# Reshaping a nanobody against a Pseudomonas STAS-like protein

The starting design is a nanobody that meets its target, a STAS-like domain-containing protein from Pseudomonas, with all three CDR loops and part of its framework.

Target sequence: MKPEKVFNVAEYTDTPIGRNSLDGPKNGADYRDNVVVPALVDYQTIKLDFSETIGTTPSFLEEIFGGIIRERILSPAELKRRVIVISKYESVKRNINKYIDEAAAKLN

Starting nanobody: EVQLVESGGGLVQPGGSLTLSCAASGSILDVGLFAWYRQAPGKKRELVAEIERSGRAEYMDSVKGRFTISRDNAKNSVYLQMNSLRAEDTAVYYCAANGGQPGKPGKLHWGQGTLVTVSS

Backbone model:
Amino acid sequence: MKPEKVFNVAEYTDTPIGRNSLDGPKNGADYRDNVVVPALVDYQTIKLDFSETIGTTPSFLEEIFGGIIRERILSPAELKRRVIVISKYESVKRNINKYIDEAAAKLN
Amino acid sequence: EVQLVESGGGLVQPGGSLTLSCAASGSILDVGLFAWYRQAPGKKRELVAEIERSGRAEYMDSVKGRFTISRDNAKNSVYLQMNSLRAEDTAVYYCAANGGQPGKPGKLHWGQGTLVTVSS
Repeated sequence: MKPEKVFNVAEYTDTPIGRNSLDGPKNGADYRDNVVVPALVDYQTIKLDFSETIGTTPSFLEEIFGGIIRERILSPAELKRRVIVISKYESVKRNINKYIDEAAAKLN
Repeated sequence: EVQLVESGGGLVQPGGSLTLSCAASGSILDVGLFAWYRQAPGKKRELVAEIERSGRAEYMDSVKGRFTISRDNAKNSVYLQMNSLRAEDTAVYYCAANGGQPGKPGKLHWGQGTLVTVSS
């Protein structure tokens, strides 16, 4: 497994908002299934860099991180360690831990 | 065609308040997400706040505690209550909505913007 890959989220979309296909073709579920989860097969750590986007939203982020927990792809500890978000907004980083923990709490 | 119509912008003194409104009309049947963005002169457009259908909201750090986003699902409308306004809040504010017609992928839709000026 390769040590690390950095993804520029703005190359996917500069407006990473929306949860699923009801919100458009560029959405959290699509990014999770077609970018994030495939990368976890090949890389020990991935970094999602939101720096060039015009912002992201709870729906986009929760679908990615909460979705990985709901699908039982990684444990909460593994997800927090292996998928890192780069953002100039501290609220984005802080809220991701909340999405992970809330999704994990609902599994049982 | 889908239209987002913003209202409530204007000139206000520092420390003042404004309420922005945005109504979705046309063929949007079920808005999953509303958001407010803003663009100050010479700056990139940035997310201010969002609200999911459930009422779950998120704010940029600099407006947290001063701005409140809310929505009325029956009216397909979103609101931004802006309190304790500062000069740095001066910008064109844009309503955005993710939503679509039954059986079709949704789109991100934008309003034309409403100007908020915070000045003495």

Numbering is sequential along each chain, with no antibody scheme. From the CDRs, L33 and L108 lie against target I17, N98 rests on target D23, E50 hydrogen-bonds to target T57 and S59, and E52 forms a salt bridge with target R19. Framework residues gather around target I54.

Structures and outcomes are computed, not measured: each effect comes from comparing how a model rates the predicted interfaces. Every round makes substitutions in the running best, initially the starting nanobody.

## 1. N98M

What happens when N98M puts methionine in CDR3? Predicted affinity falls. Asparagine rests against target D23, whereas the variant cannot be placed reliably, so the cause remains open.

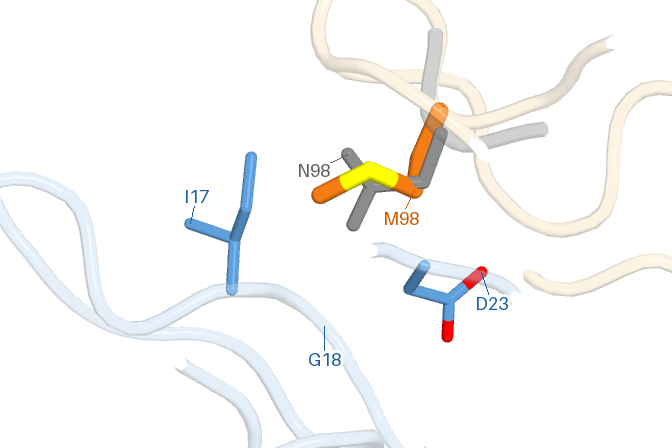
N98M near target I17, G18 and D23, with the old side chain gray, the new one orange and target residues blue. These views use one predicted model apiece and draw its polar contacts as dashes; only those that persist from model to model count as bonds in the text.

## 2. R56D+N98F+G106L

How does R56D+N98F+G106L fare? It underperforms in silico. Originally, CDR2's R56 has no stable partner, N98 meets target D23, and CDR3's G106 grazes target S21, G24 and P25. The variant's placement is uncertain, and no single substitution can take the blame.

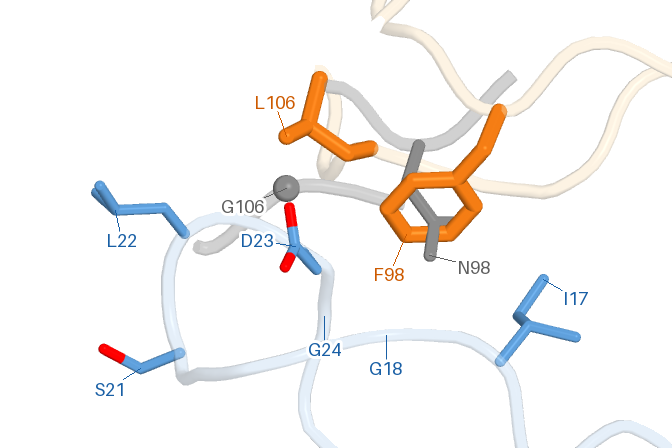
N98F and G106L near target I17, G18 and S21 through G24.

## 3. L33F

What does an aromatic ring do in CDR1? L33F lowers predicted affinity. Leucine fits against target I17, and although phenylalanine's contacts are unresolved, the ring may be too bulky for that space.

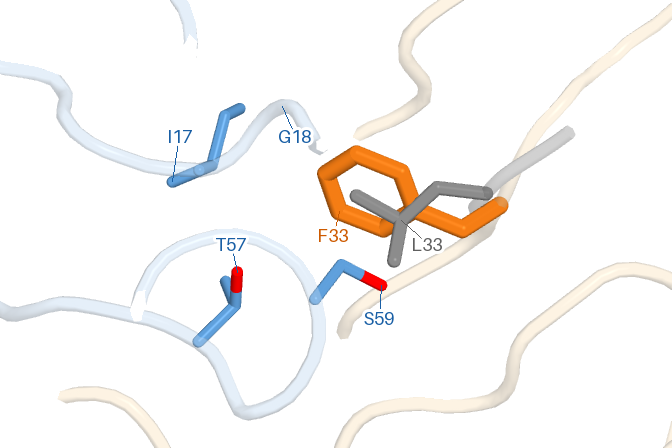
L33F among target I17, G18, T57 and S59.

## 4. E52S

And if E52S shortens a CDR2 side chain? The variant underperforms in silico and has no dependable pose. Neutral serine cannot keep glutamate's salt bridge to target R19, a likely reason.

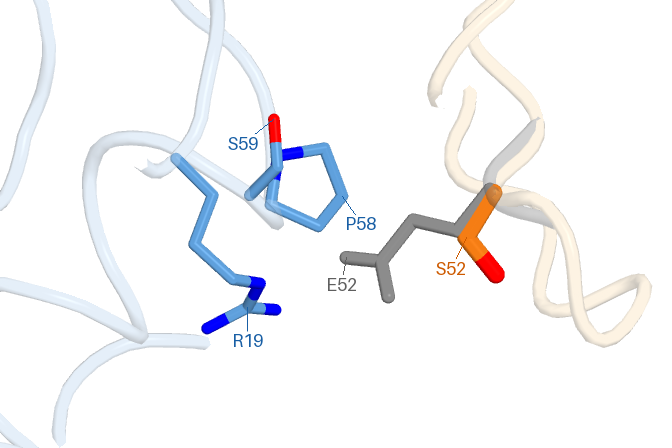
E52S laid onto the earlier pose, near target R19, P58 and S59.

## 5. G106L

What does G106L do alone? Predicted affinity drops. Glycine skims the target loop around G24, while leucine's position is unclear. A wholly hydrophobic side chain may suit this polar stretch poorly.

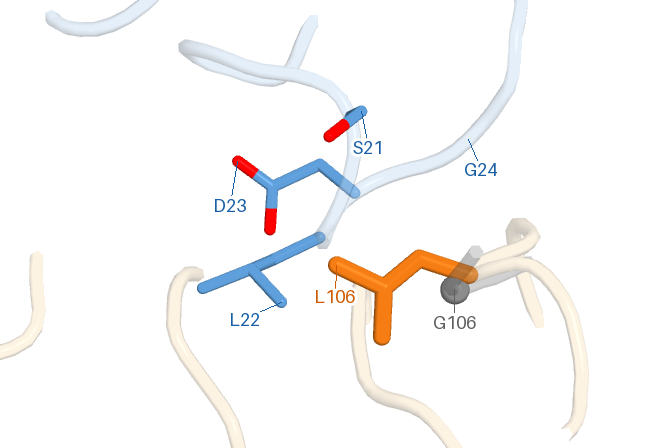
G106L laid onto the earlier pose, near target S21 through G24.

## 6. E52M

How does a long, neutral side chain compare with glutamate? E52M underperforms in silico, with no trustworthy placement. Methionine has similar reach but cannot form the salt bridge to target R19, which suggests that the charge matters.

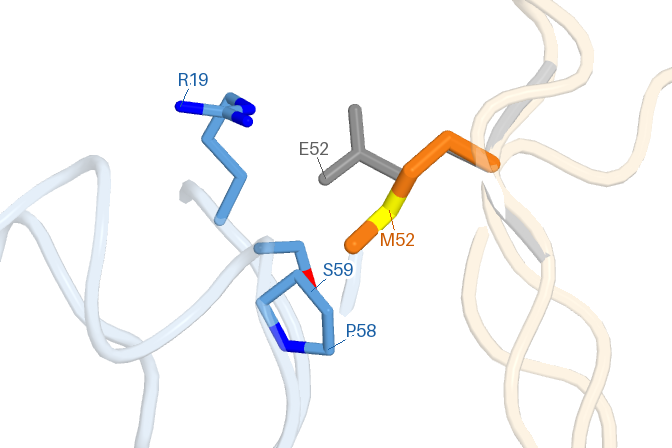
E52M laid onto the earlier pose, near target R19, P58 and S59.

## 7. R53A+E58N+G99V

What follows from R53A+E58N+G99V, spanning CDR2 and CDR3? Predicted affinity rises sharply, and this becomes the running best.

Where R53 has no lasting contact, A53 nestles against target L22 and makes a backbone hydrogen bond to target D23. N58 rests on target P58, as glutamate does, and V99 gives up glycine's faint contact with target L22 and D23. Binder L33 gains a backbone-to-backbone hydrogen bond with target D23, while framework L47 loses one with target I54. Binder E52 also comes up against D23, despite their like charges.

A closer backbone fit along this target loop plausibly explains the gain, though no substitution is tested separately.

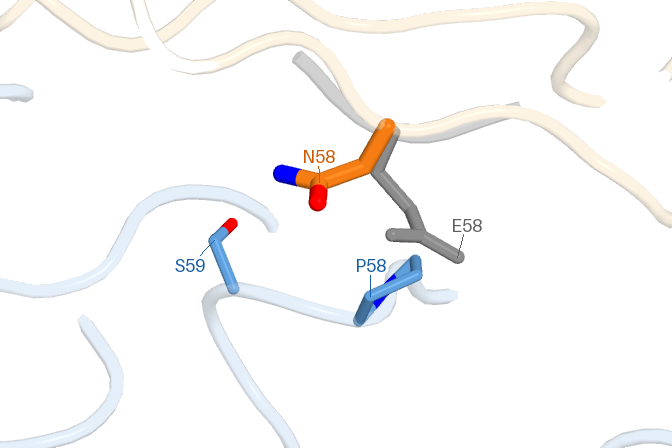
E58N near target P58 and S59, with the old binder laid onto the new pose.

## 8. L33K

What if L33K brings a charge into CDR1? Predicted affinity falls steeply. Leucine now touches target I17 and D23 and bonds to the D23 backbone. The variant has no reliable pose, but burying a charge beside isoleucine would probably be costly.

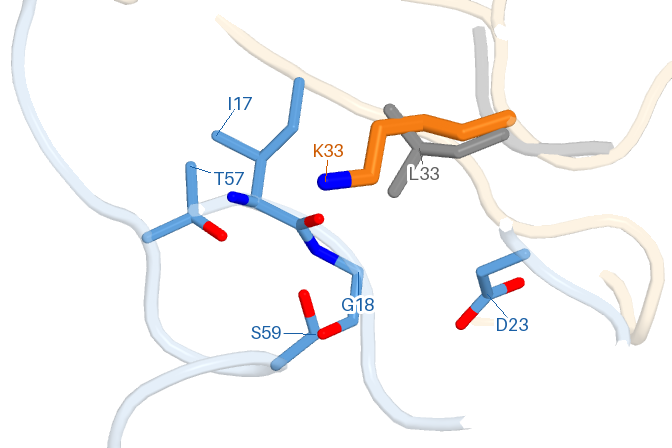
L33K laid onto the earlier pose, near target I17, G18 and D23.

## 9. R56S

What comes of removing a CDR2 charge with R56S? Predicted affinity holds about level, and R56 stays. Arginine sits near the likewise positive target R19, while serine finds no steady partner. Any repulsion relieved seems minor.

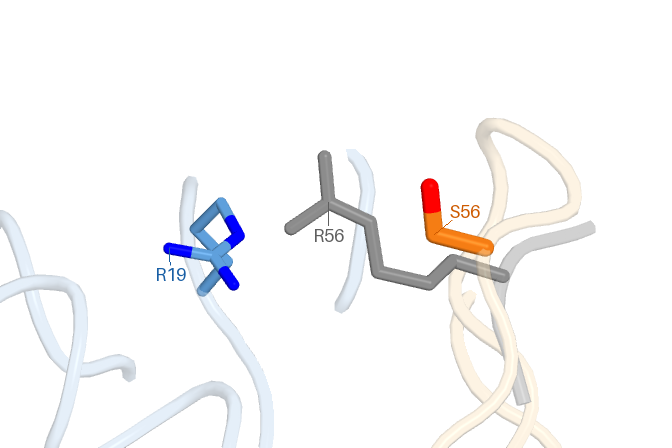
R56S beside target R19.

## 10. G106K

How does lysine behave at binder position 106? G106K outperforms in silico and joins the running best. Glycine only brushes target P25, whereas lysine lies against target G24. Given leucine's earlier result, the benefit may come from a flexible chain that reaches the loop while its charged tip stays hydrated.

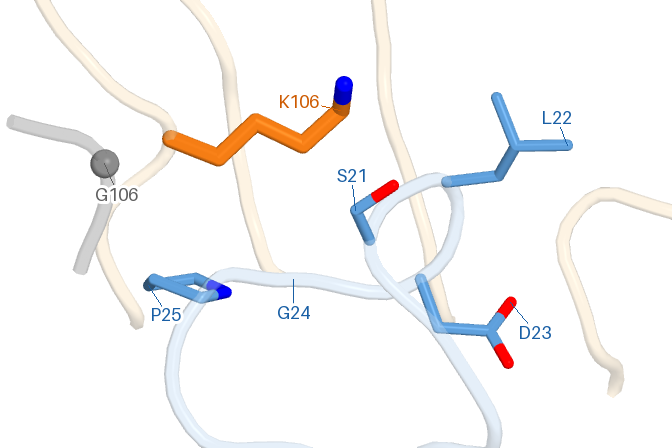
G106K beside target S21 through P25.

## 11. E50S+E52K+K106Y

Where does E50S+E52K+K106Y take the design? It underperforms badly in silico and cannot be positioned with confidence. The substitutions replace E50, which hydrogen-bonds to target T57 and S59, E52, which pairs with target R19, and K106, which meets target G24. Lysine facing R19 could be repulsive, but the effects cannot be separated.

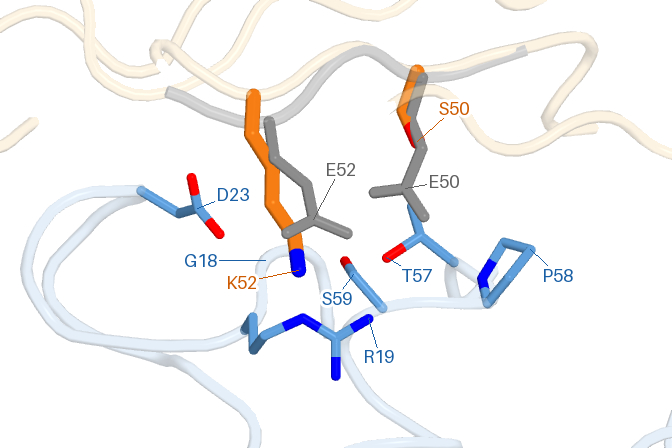
E50S and E52K laid onto the earlier pose, near target R19, D23, T57 and S59.

## 12. N98L

What about N98L, trading an amide for a branched hydrocarbon? Predicted affinity rises, and the substitution is carried forward. Asparagine touches target D23 and G24 and hydrogen-bonds to the D23 backbone; leucine instead leans on target I17. Binder L33 also gains contact with target G18, and binder L47 with target P58.

Hydrophobic packing apparently outweighs the lost bond. Methionine underperforms in round 1, so leucine's shape or the intervening substitutions probably matter too.

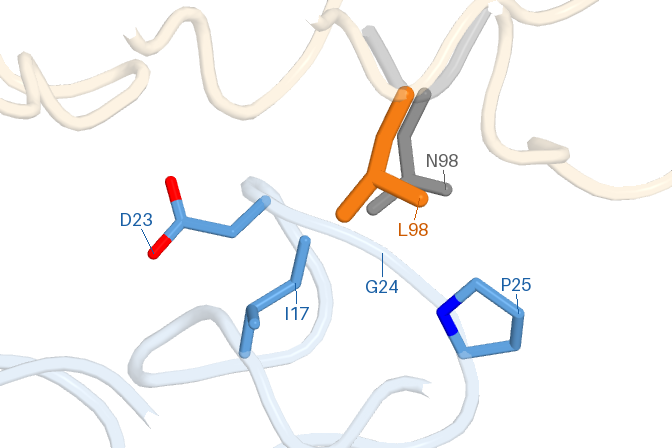
N98L near target I17, D23, G24 and P25.

## 13. N58G

What happens when N58G removes a CDR2 side chain? Predicted affinity is essentially unchanged, and N58 remains. Glycine keeps only a trace of asparagine's contact with target P58, and binder L47 loses its own. Binder E50 now meets P58 and binder R56 meets target R19, perhaps compensating.

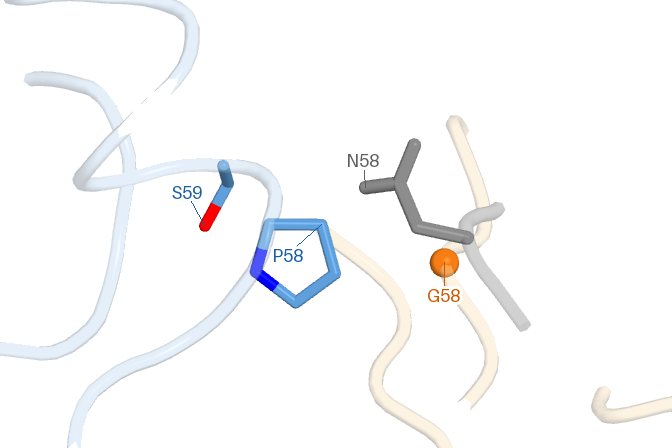
N58G near target P58 and S59.

## 14. L33N

How does a polar residue of roughly leucine's shape perform? With L33N, predicted affinity plunges. Leucine's contacts with target I17, G18 and D23, including the backbone bond, give way to a hydrogen bond with target S59. Binder L98 and K106 pick up contact with D23, but these gains seem a poor replacement for leucine's fit.

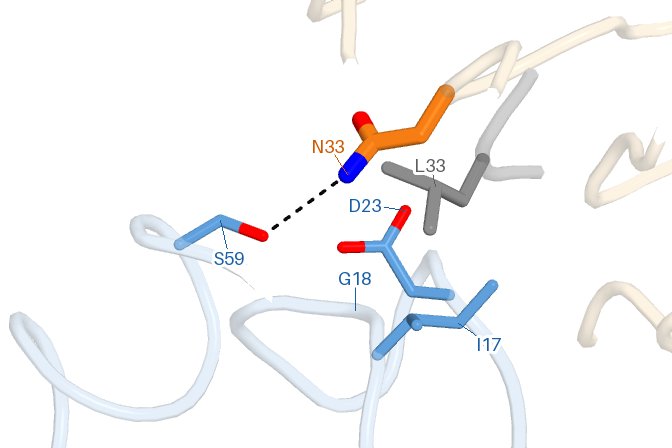
L33N among target I17, G18, D23 and S59.

## 15. G32K

And G32K, next door in CDR1? It underperforms by a wide margin in silico. Glycine lightly touches target L22 and D23. The variant's arrangement is uncertain, but lysine may crowd the loop that binder L33 and A53 hold.

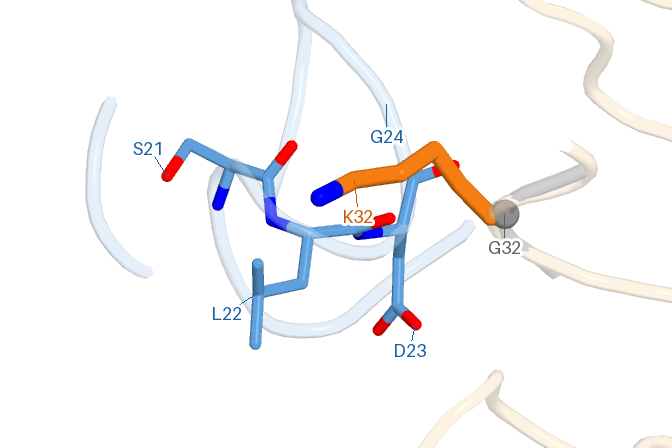
G32K laid onto the earlier pose, near target S21 through G24.

## 16. R56N

What does an amide do at binder position 56? R56N roughly ties in silico and is not kept. Asparagine removes the like-charge encounter with target R19 and makes no persistent contact, echoing serine.

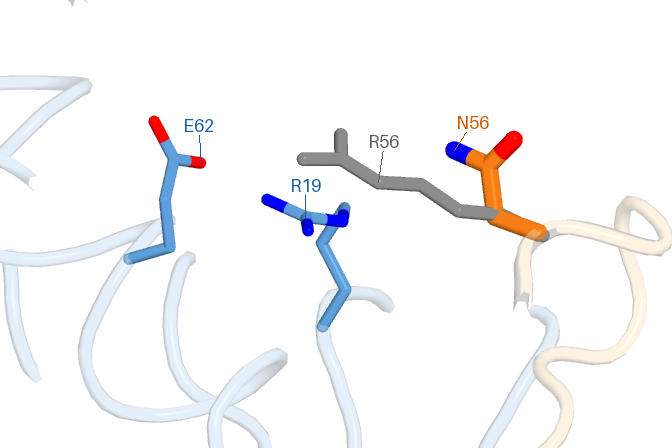
R56N near target R19 and E62.

## 17. E52T+R56D+K106E

What results when E52T+R56D+K106E redistributes charge? Predicted affinity falls heavily, and no credible pose emerges. Threonine cannot keep the salt bridge to target R19, and glutamate in place of the lysine on target G24 might repel nearby D23. Each substitution's share is unknown.

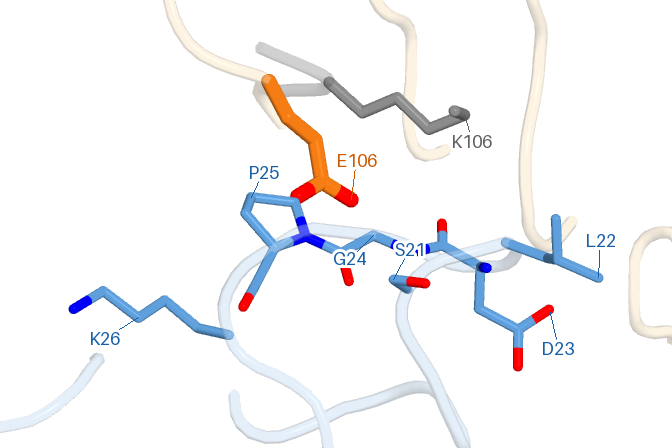
K106E laid onto the earlier pose, near target S21 through K26.

## 18. E52K+L98F+L108F

How does E52K+L98F+L108F compare? It greatly underperforms in silico, leaving its contacts undetermined. The charge facing target R19 is reversed, and rings replace the CDR3 leucines on target I17 and T15. Repulsion, crowding or both could be responsible.

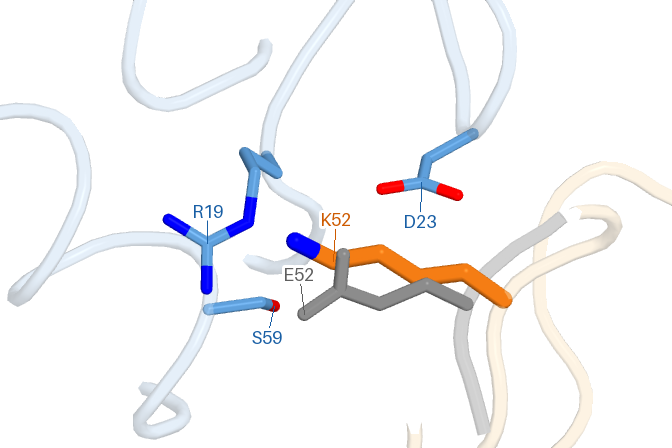
E52K laid onto the earlier pose, near target R19, D23 and S59.

## What this target wants

The best design overall comes from round 12 and carries R53A+E58N+N98L+G99V+G106K. It far outperforms the start in silico, and its interface is predicted with confidence.

Final nanobody: EVQLVESGGGLVQPGGSLTLSCAASGSILDVGLFAWYRQAPGKKRELVAEIEASGRANYMDSVKGRFTISRDNAKNSVYLQMNSLRAEDTAVYYCAALVGQPGKPKKLHWGQGTLVTVSS

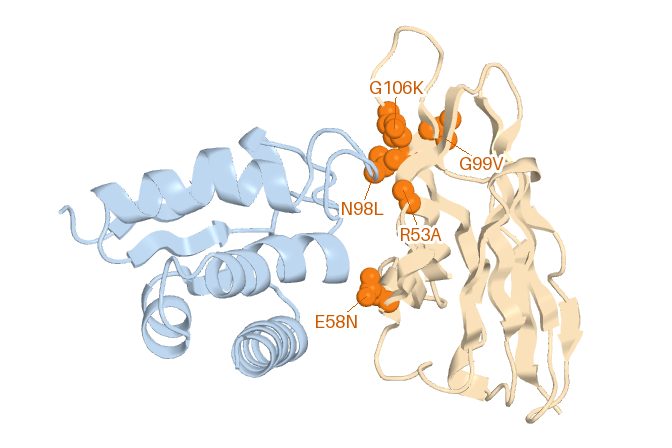
The final complex, with the target pale blue, the binder pale orange and side chains that differ from the start as orange spheres.

The predictions favor a close fit along the target loop from T15 to P25. Binder leucines 33 and 98 cover target I17, and leucine 108 meets target T15. The backbones of binder L33 and A53 hydrogen-bond to target D23, though alanine is tested only alongside N58 and V99. Lysine at binder position 106 adds contact with target G24.

They also favor keeping the CDR2 glutamates: E52 for its salt bridge to target R19 and, on less direct evidence, E50 for its hydrogen bonds to target T57 and S59. Binder position 56 tolerates serine or asparagine, and 58 tolerates glycine.

In the binder, the predictions argue against aromatic, charged or polar replacements for L33, lysine in place of G32, and losing the negative charge at 52. Added hydrophobicity appears to help only where it fits, since methionine at 98 and leucine at 106 each lower predicted affinity in the starting design.